The target was the transcription antitermination protein NusB from Actinomycetota.

Target sequence: MGVGRRRARRDALFILYQMDLMRVDAESGLLRAERSGVLVDEYTRRLVRGAWECRDKLDAALQKHLRGWALDRLAPLERNILRMAAFELRENSDVPTSVALDEAVGLAKRYCSNEAGALVNGVLAALAAERVTEHNRDATGTEQGVDEPSAE

Starting minibinder: SEEEIRKEVVKAAKRFLKRFEAFRRENPGKVSEEAIEQAEKLKSELENGGDVEDMADLVELIKLSISQ

Modelled complex:
């Protein structure tokens, strides 16, 4: 019955984008969307609130994979695609990695550029590889994570 | 009908682009690079007979970019 998660992600992205431009918090962004007539899905709320609440952690994780580029030098739409996808990868365990990555690349291609899609793909693939390393440490107790083999 | 909805969306998007270009001409320096790129994507979608949902989304996105 719901709007489906693809539409929910698109709505969340536009809210996060507006929040970024206006420099307002999640409650203000969600309220503004509701007042403009957007039916805000529960998954949209989760994405917007989660990305906002975890923003310092998410930005730090993303920054590691930008190789000297500042996250705030990216276009606002690009950085908010990354934040939302990073939240899905790190904090929302019911989303498969491939789905979160593919959806984020799709948003970048539809609303930004093919170049933005390539950037989003590279950064999120590296972030996902880091999660695999953390998962393997939990399973095996290995403390040395020298496994950048799938960071493509 | 879906045909009537598509025709209305395309017509509204084209009208919006004309208004955007006029706004841009009348307000040099007040239109972000993001809005310009989003408008170029919308033009491409119109020229290529693209998805009406993408067209509507791009119109909304451009409005967000210029209204903050």
């Amino acid at each position: 019955m719901g709007v489906g998660r693809r539409r929910a992600r698109r709505d969340a992205l536009f809210i996060l984008y507006q929040m970024d431009l206006m420099r307002v918090d999640a409650e203000s962004g969600l309220l503004r969307a509701e007042r403009s007539g957007v039916l805000v899905d529960e998954y949209t709320r989760r994405l917007v609130r989660g990305a906002w609440e975890c923003r310092d952690k998410l930005d730090a994780a993303l920054q590691k994979h930008l190789r000297g580029w500042a996250l705030d030098r990216l276009a606002p739409l690009e950085r908010n695609i990354l934040r939302m996808a990073a939240f899905e990868l790190r904090e929302n365990s019911d989303v498969p990695t491939s789905v979160a990555l593919d959806e984020a690349v799709g948003l970048a291609k539809r609303y930004c550029s093919n170049e933005a899609g390539a950037l989003v793909n590279g950064v999120l693939a590296a972030l996902a590889a880091e999660r695999v390393t953390e998962h393997n440490r939990d399973a095996t107790g290995t403390e040395q994570g020298v496994d950048e083999p799938s960071a493509e | 009908s879906e045909e009537e909805i598509r025709k209305e969306v395309v017509k509204a998007a084209k009208r919006f682009l004309k208004r955007f270009e006029a706004f841009r001409r009348e307000n040099p320096g007040k239109v972000s690079e993001e809005a310009i790129e989003q408008a170029e994507k919308l033009k491409s979608e119109l020229e290529n007979g693209g998805d009406v949902e993408d067209m509507a989304d791009l119109v909304e996105l451009i409005k967000l970019s210029i209204s903050q």

All structures and binding outcomes described here were computed, not measured.

The first trial combined p.Leu61Phe and p.Gln68Arg. Leu61, in the binder's third helix, lay against the target's Phe14, Tyr17, Leu77 and Tyr111, while Gln68, at the binder's tail, touched target Leu21. The pair was a predicted loss for binding. Phe61 added target Leu13 and Arg68 added Met22, but the binder's Glu60 lost its salt bridge to target Arg10. The bulkier ring may have shifted the helix.

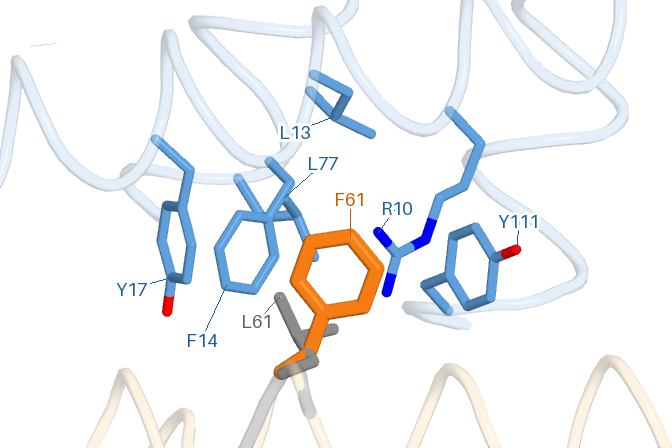
The p.Leu61Phe change among target Arg10, Leu13, Phe14, Tyr17, Leu77 and Tyr111, with the old side chain gray, the new one orange and target residues blue. Here and below, any dashes link polar atoms that lie close in one sampled model; the description keeps to bonds found in a majority of the models.

Next came p.Asp54Glu and p.Leu64Ala, both in the third helix. Asp54 had rested on target Arg110, and Leu64 on Phe14, Tyr17 and Gln18. Think of this pair as a steep downgrade to predicted binding. No reliable complex emerged. Alanine would leave that largely aromatic surface uncovered, although the longer acid could have shared the blame.

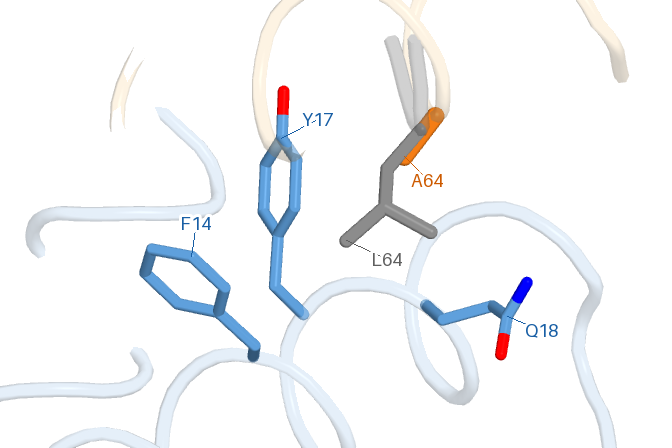
The p.Leu64Ala change, laid onto the earlier pose, beside target Phe14, Tyr17 and Gln18.

The third trial brought p.Gln38Tyr, p.Lys41Thr and p.Gln68Tyr. From the second helix, Gln38 had hydrogen-bonded to target Tyr17, and Lys41 had reached the backbone of Lys109 while lying along Tyr111 and Cys112. Gln68 had touched Leu21. Compared with the starting design, this binder showed a large loss of predicted affinity. Tyr38 met target Leu77 and Tyr68 stayed on Leu21, but Thr41 made no lasting contact, probably being too short to span the gap.

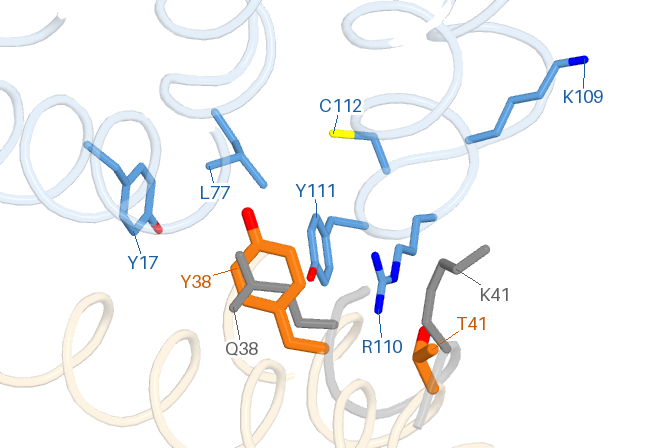
The p.Gln38Tyr and p.Lys41Thr changes with target Tyr17, Leu77 and Lys109 through Cys112.

Trial 4 tested p.Leu64Ile and p.Ile66Leu. Leu64 had covered target Phe14, Tyr17 and Gln18, whereas Ile66 had no regular partner on the target. The changes strengthened modelled binding, and both were carried forward. Ile64 met the same residues and Leu66 stayed clear, so the contacts did not explain the gain. A subtly better fit for the branched isoleucine was one possibility.

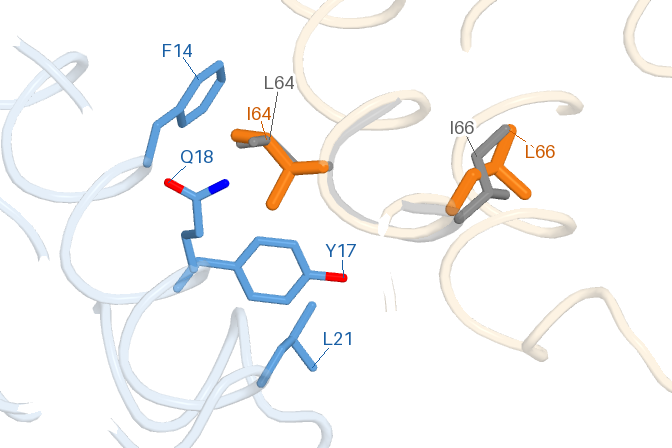
The p.Leu64Ile and p.Ile66Leu changes near target Phe14, Tyr17, Gln18 and Leu21.

Trial 5 applied p.Leu61Glu, p.Ile64Leu and p.Gln68Arg to that design. Leu61 and Ile64 had shared the target's Phe14 and Tyr17, and Gln68 had by then no steady contact. The variant lost much of its predicted affinity and could not be placed with confidence. Leucine at 64 had been workable at the start, so the main suspect was Glu61, which would bury a charge among hydrophobic side chains.

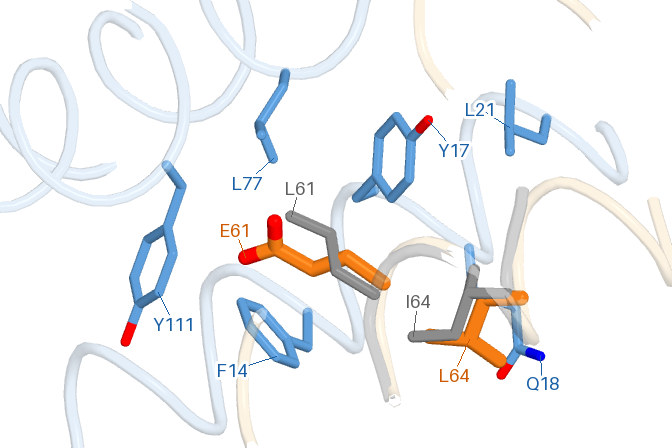
The p.Leu61Glu and p.Ile64Leu changes, laid onto the earlier pose, with target Phe14, Tyr17, Gln18, Leu21, Leu77 and Tyr111.

Trial 6 altered the second helix with p.Glu34Val and p.Lys41Trp. Glu34 had leaned on target Pro76, and Lys41 had bonded to the Lys109 backbone alongside Tyr111. Relative to the best design so far, this one was expected to bind far worse. It gave no dependable pose. A rigid indole would be a poor stand-in for lysine's slender, flexible chain, though the valine was not tested separately.

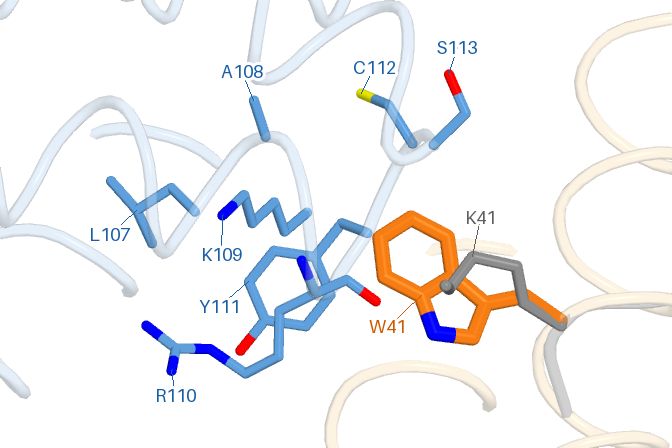
The p.Lys41Trp change, laid onto the earlier pose, beside target Leu107 through Ser113.

Trial 7 paired p.Lys41Glu with p.Asp54Glu, replacing the lysine that reached the target's Lys109 backbone and the aspartate that now formed a salt bridge with Arg110. This was a heavy predicted loss for binding. Glu54 kept the bridge, but Glu41 only grazed target Arg110 and Cys112. That pointed toward position 41, since a carboxylate cannot donate a hydrogen bond to a backbone carbonyl.

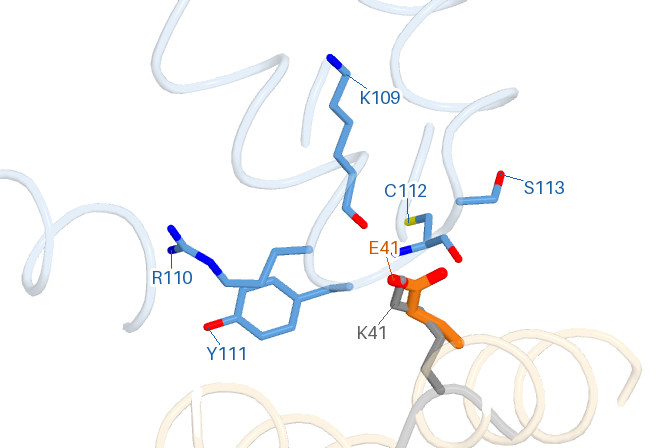
The p.Lys41Glu change beside target Lys109 through Ser113.

Trial 8 comprised p.Lys41Arg, p.Glu60Ala and p.Gln68Arg. Lys41 had held the target's Lys109 backbone, Glu60 had paired with Arg10 and lain on Phe14, and Gln68 had been free. The set amounted to a downgrade in modelled binding. Arg41 bonded to the backbone of target Lys109, Arg110 and Cys112, and Arg68 reached Leu21, but Ala60 scarcely met Arg10 or Phe14. Losing that salt bridge plausibly outweighed the additions.

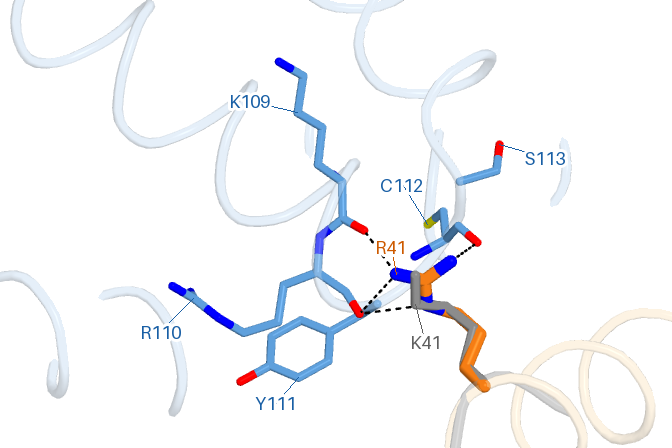
The p.Lys41Arg change with target Lys109 through Ser113.

Trial 9 introduced p.Glu60Gln and p.Leu61Asp, at the partner of target Arg10 and the leucine nestled among Phe14, Tyr17, Leu77 and Tyr111. Against the best design so far, computed affinity fell sharply, and no convincing arrangement was found. Either change could have done it, as one removed the charge facing an arginine and the other put a charge into a hydrophobic patch.

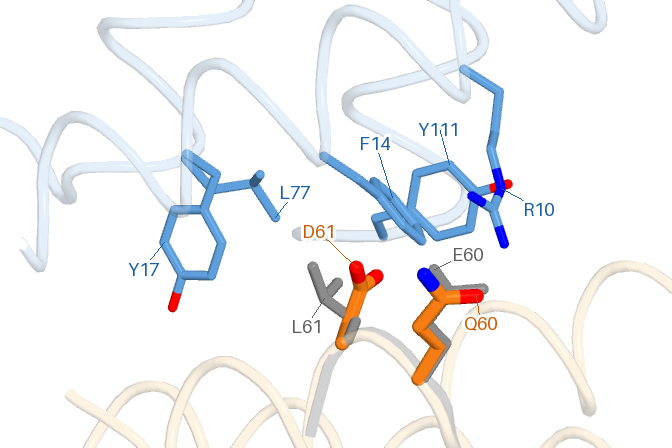
The p.Leu61Asp and p.Glu60Gln changes, laid onto the earlier pose, with target Arg10, Phe14, Tyr17, Leu77 and Tyr111.

Trial 10 made p.Asp57Tyr alone. Asp57, in the third helix, had formed a salt bridge with target Arg10, hydrogen-bonded to Tyr111 and touched Phe14. The change weakened predicted binding. Tyr57 still lay against these residues and bonded to the backbone of Arg10 and Phe14, but the bridge was gone, as were those from binder Glu60 to Arg10 and binder Glu53 to Arg7. The ring apparently disrupted a whole network of charges.

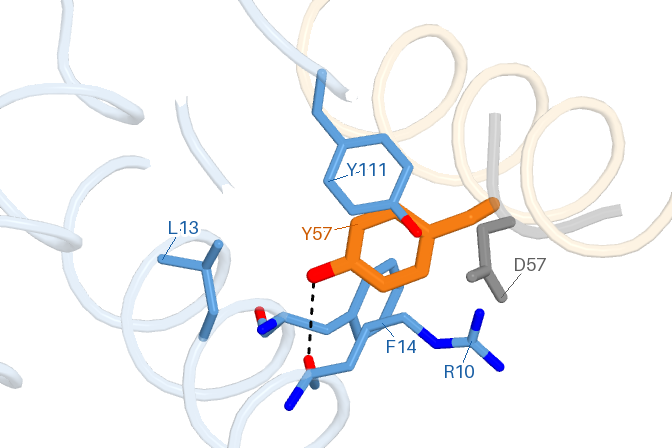
The p.Asp57Tyr change among target Arg10, Leu13, Phe14 and Tyr111.

Trial 11 was another single change, p.Glu60Trp, at the other acid paired with target Arg10, which also touched Phe14. This variant suffered a large drop in modelled affinity. Trp60 lay on target Asp11, Phe14 and Val38, but the salt bridge disappeared and binder Lys41 let go of the Lys109 backbone. Extra hydrophobic surface seemed no substitute for the charge.

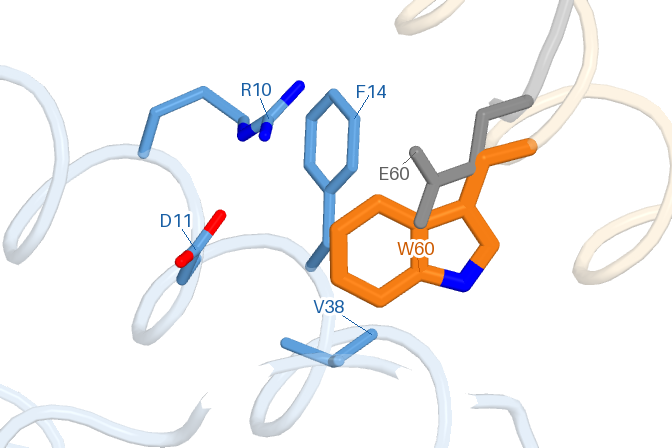
The p.Glu60Trp change with target Arg10, Asp11, Phe14 and Val38.

Trial 12 combined p.Asp57Ser, p.Leu58Lys and p.Gln68Thr. Asp57 had linked target Arg10 and Tyr111, Leu58 had rested on Tyr111, and Gln68 had been unengaged. The result was predicted to bind much worse than the best design so far. Ser57 hydrogen-bonded to both partners, Lys58 turned to the target's Arg110 backbone, and Thr68 touched Leu21 and Met22. Binder Gln38 and Ser65 both lost their bonds to Tyr17. Giving up a salt bridge and hydrophobic cover on Tyr111 may have unsettled the fit.

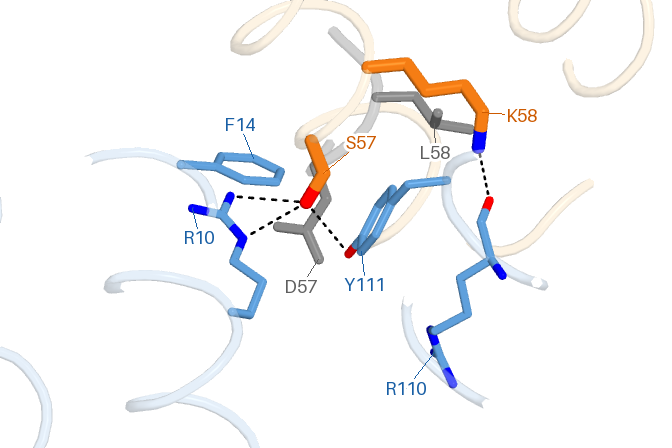
The p.Asp57Ser and p.Leu58Lys changes with target Arg10, Phe14, Arg110 and Tyr111.

Trial 13 tried p.Glu53Phe, p.Leu61Gln and p.Ile64Val along the third helix. Glu53 had paired with target Arg7, and the other two had covered Phe14 and Tyr17. Together they were a major loss for predicted binding, leaving no trustworthy pose. A polar residue at 61 and a smaller one at 64 would both erode the hydrophobic center, though the causes could not be separated.

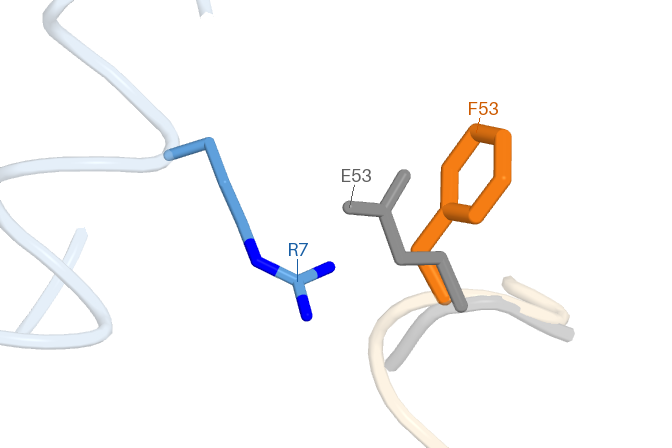
The p.Glu53Phe change, laid onto the earlier pose, beside target Arg7.

Trial 14 involved p.Glu34Lys, p.Asp54Glu and p.Ile64Thr, whose original residues had met target Pro76, Arg110 and the surface around Tyr17, respectively. Think of these as a severe downgrade to computed binding. The binder's placement was again uncertain. Threonine is branched like isoleucine but smaller and polar, which may have suited the aromatic surface poorly. The charge reversal at 34 was another candidate.

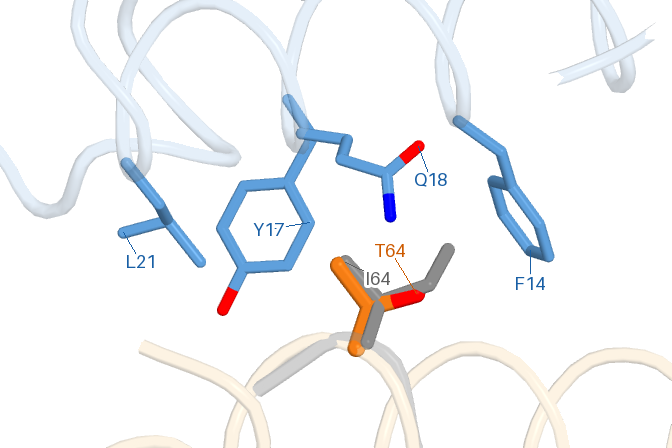
The p.Ile64Thr change, laid onto the earlier pose, with target Phe14, Tyr17, Gln18 and Leu21.

Trial 15 joined p.Arg25Lys, in the first helix and without a steady target contact, to p.Lys41Arg, at the residue holding the target's Lys109 backbone. Compared with the best design so far, predicted affinity was essentially unchanged, and neither change was kept. Lys25 stayed out of contact, while Arg41 bonded to the Lys109 and Arg110 backbone and lay on Tyr111 and Cys112. Either long, basic side chain seemed to serve, which strengthened the case against Ala60 in trial 8.

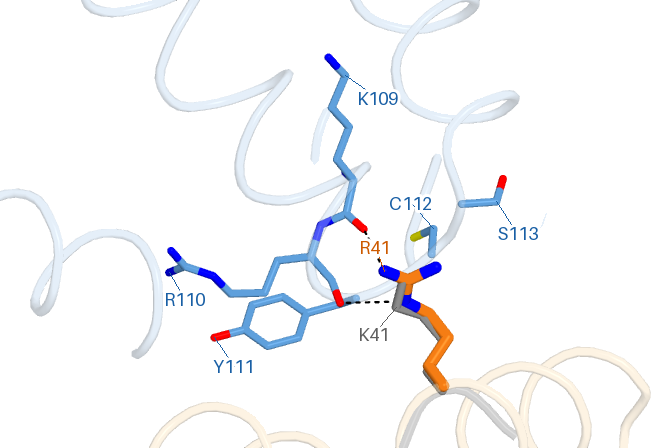
The p.Lys41Arg change next to target Lys109 through Ser113.

Trial 16 made only p.Asp54Thr, where the aspartate had lain against target Arg110 in a salt bridge. The change strengthened predicted binding and was retained. Thr54 still rested on Arg110, now with a hydrogen bond, and binder Gln68 picked up target Met22. A charge was evidently dispensable here. Perhaps a compact, neutral side chain cost less to strip of water.

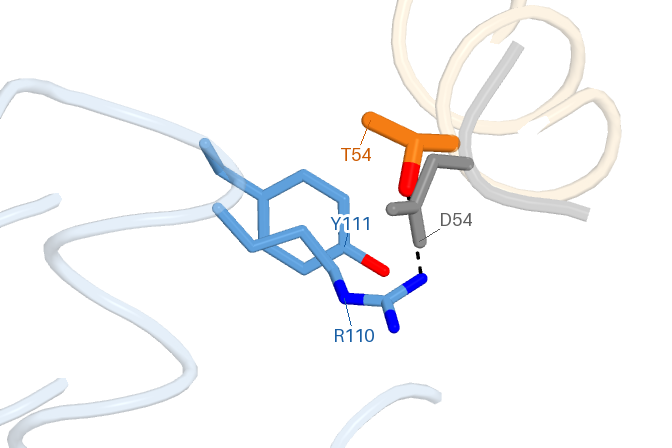
The p.Asp54Thr change beside target Arg110 and Tyr111.

Trial 17 added p.Glu37Arg, p.Gln38Phe and p.Glu53Gln. Glu37 had lacked a steady partner, Gln38 had hydrogen-bonded to target Tyr17, and Glu53 had paired with Arg7. The variant gained predicted affinity, and all three changes went forward. Phe38 settled on target Tyr17 and Leu77, while Arg37 and Gln53 merely brushed Ala75 and Arg10. Binder Glu34 bonded to Tyr17 and the Leu77 backbone as Ser65 released Tyr17. Broader hydrophobic packing by Phe38 was an appealing but unproven explanation, and it hinted that Thr41, more than the aromatic Tyr38, had hurt trial 3.

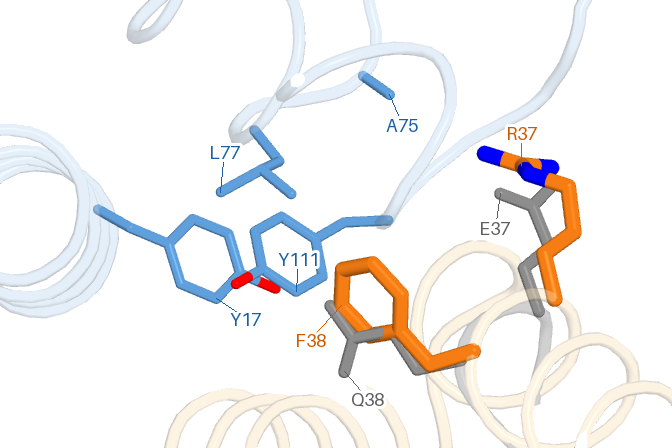
The p.Gln38Phe and p.Glu37Arg changes with target Tyr17, Ala75, Leu77 and Tyr111.

Trial 18 tested p.Gly29Glu, in a binder loop with no steady target contact, and p.Ser65Ala, at a residue now only skimming target Tyr17 and Leu21. The variant was expected to bind about as well as the best design so far, and it was not adopted. Glu29 found no partner and Ala65 remained marginal, suggesting that the serine hydroxyl contributed little.

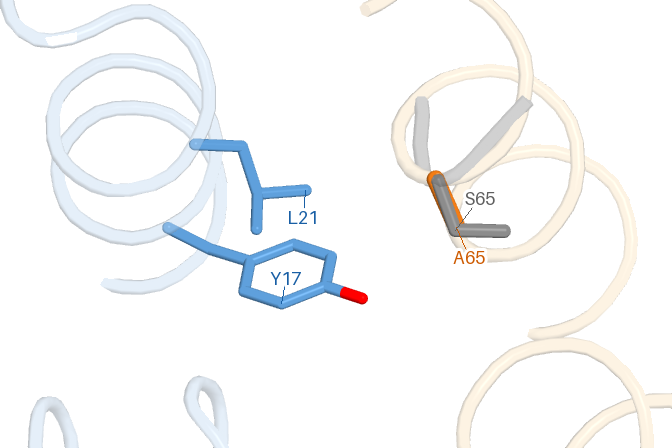
The p.Ser65Ala change near target Tyr17 and Leu21.

Trial 19 combined p.Phe38Gln and p.Glu60Val. Phe38 had covered target Tyr17 and Leu77, and Glu60 had engaged Arg10 and Phe14. The pair was a large predicted loss for binding. Gln38 recovered its hydrogen bond to Tyr17, Val60 kept only Phe14, and binder Lys41 slipped off Tyr111. Since earlier designs had accommodated glutamine at 38, the missing salt bridge was probably the greater cost.

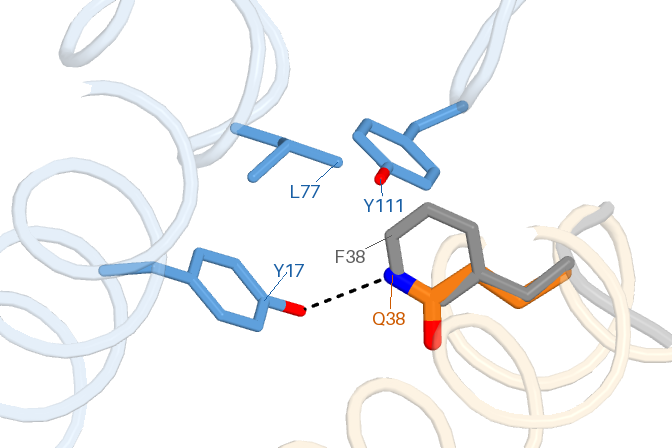
The p.Phe38Gln change with target Tyr17, Leu77 and Tyr111.

The best design overall came from trial 17 and carried p.Glu37Arg, p.Gln38Phe, p.Glu53Gln, p.Asp54Thr, p.Leu64Ile and p.Ile66Leu. It was predicted to bind far better than the starting design, with a confidently modelled interface.

Final sequence: SEEEIRKEVVKAAKRFLKRFEAFRRENPGKVSEEAIRFAEKLKSELENGGDVQTMADLVELIKISLSQ

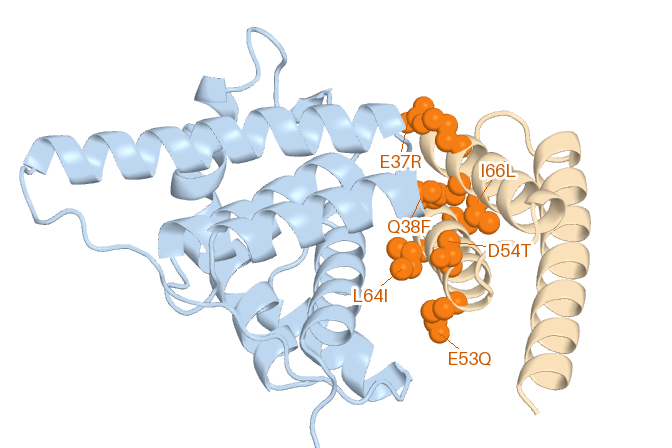
The whole final complex, with the target pale blue, the binder pale orange and side chains that differ from the start as orange spheres.

The predictions favored a binder that covered the target's Phe14, Tyr17, Leu77 and Tyr111 with well-fitted hydrophobic side chains: leucine at 58 and 61, isoleucine at 64 and phenylalanine at 38. Variants with polar or charged residues at 61, or smaller ones at 64, fared badly, though always alongside other changes.

Around that center, they favored the binder's Asp57 and Glu60 facing target Arg10, and every variant replacing either lost predicted affinity. Position 41 suited a long, basic side chain lying along target Lys109 to Cys112, and position 54 suited threonine against Arg110. Binder Glu34 bonded to target Tyr17 and the Leu77 backbone, although those bonds also appeared in poorer variants, while position 65 and the Arg7 salt bridge seemed dispensable. The things to avoid were charge in the hydrophobic center, short, acidic or bulky aromatic residues at 41, and trading the salt bridges with Arg10 for extra packing.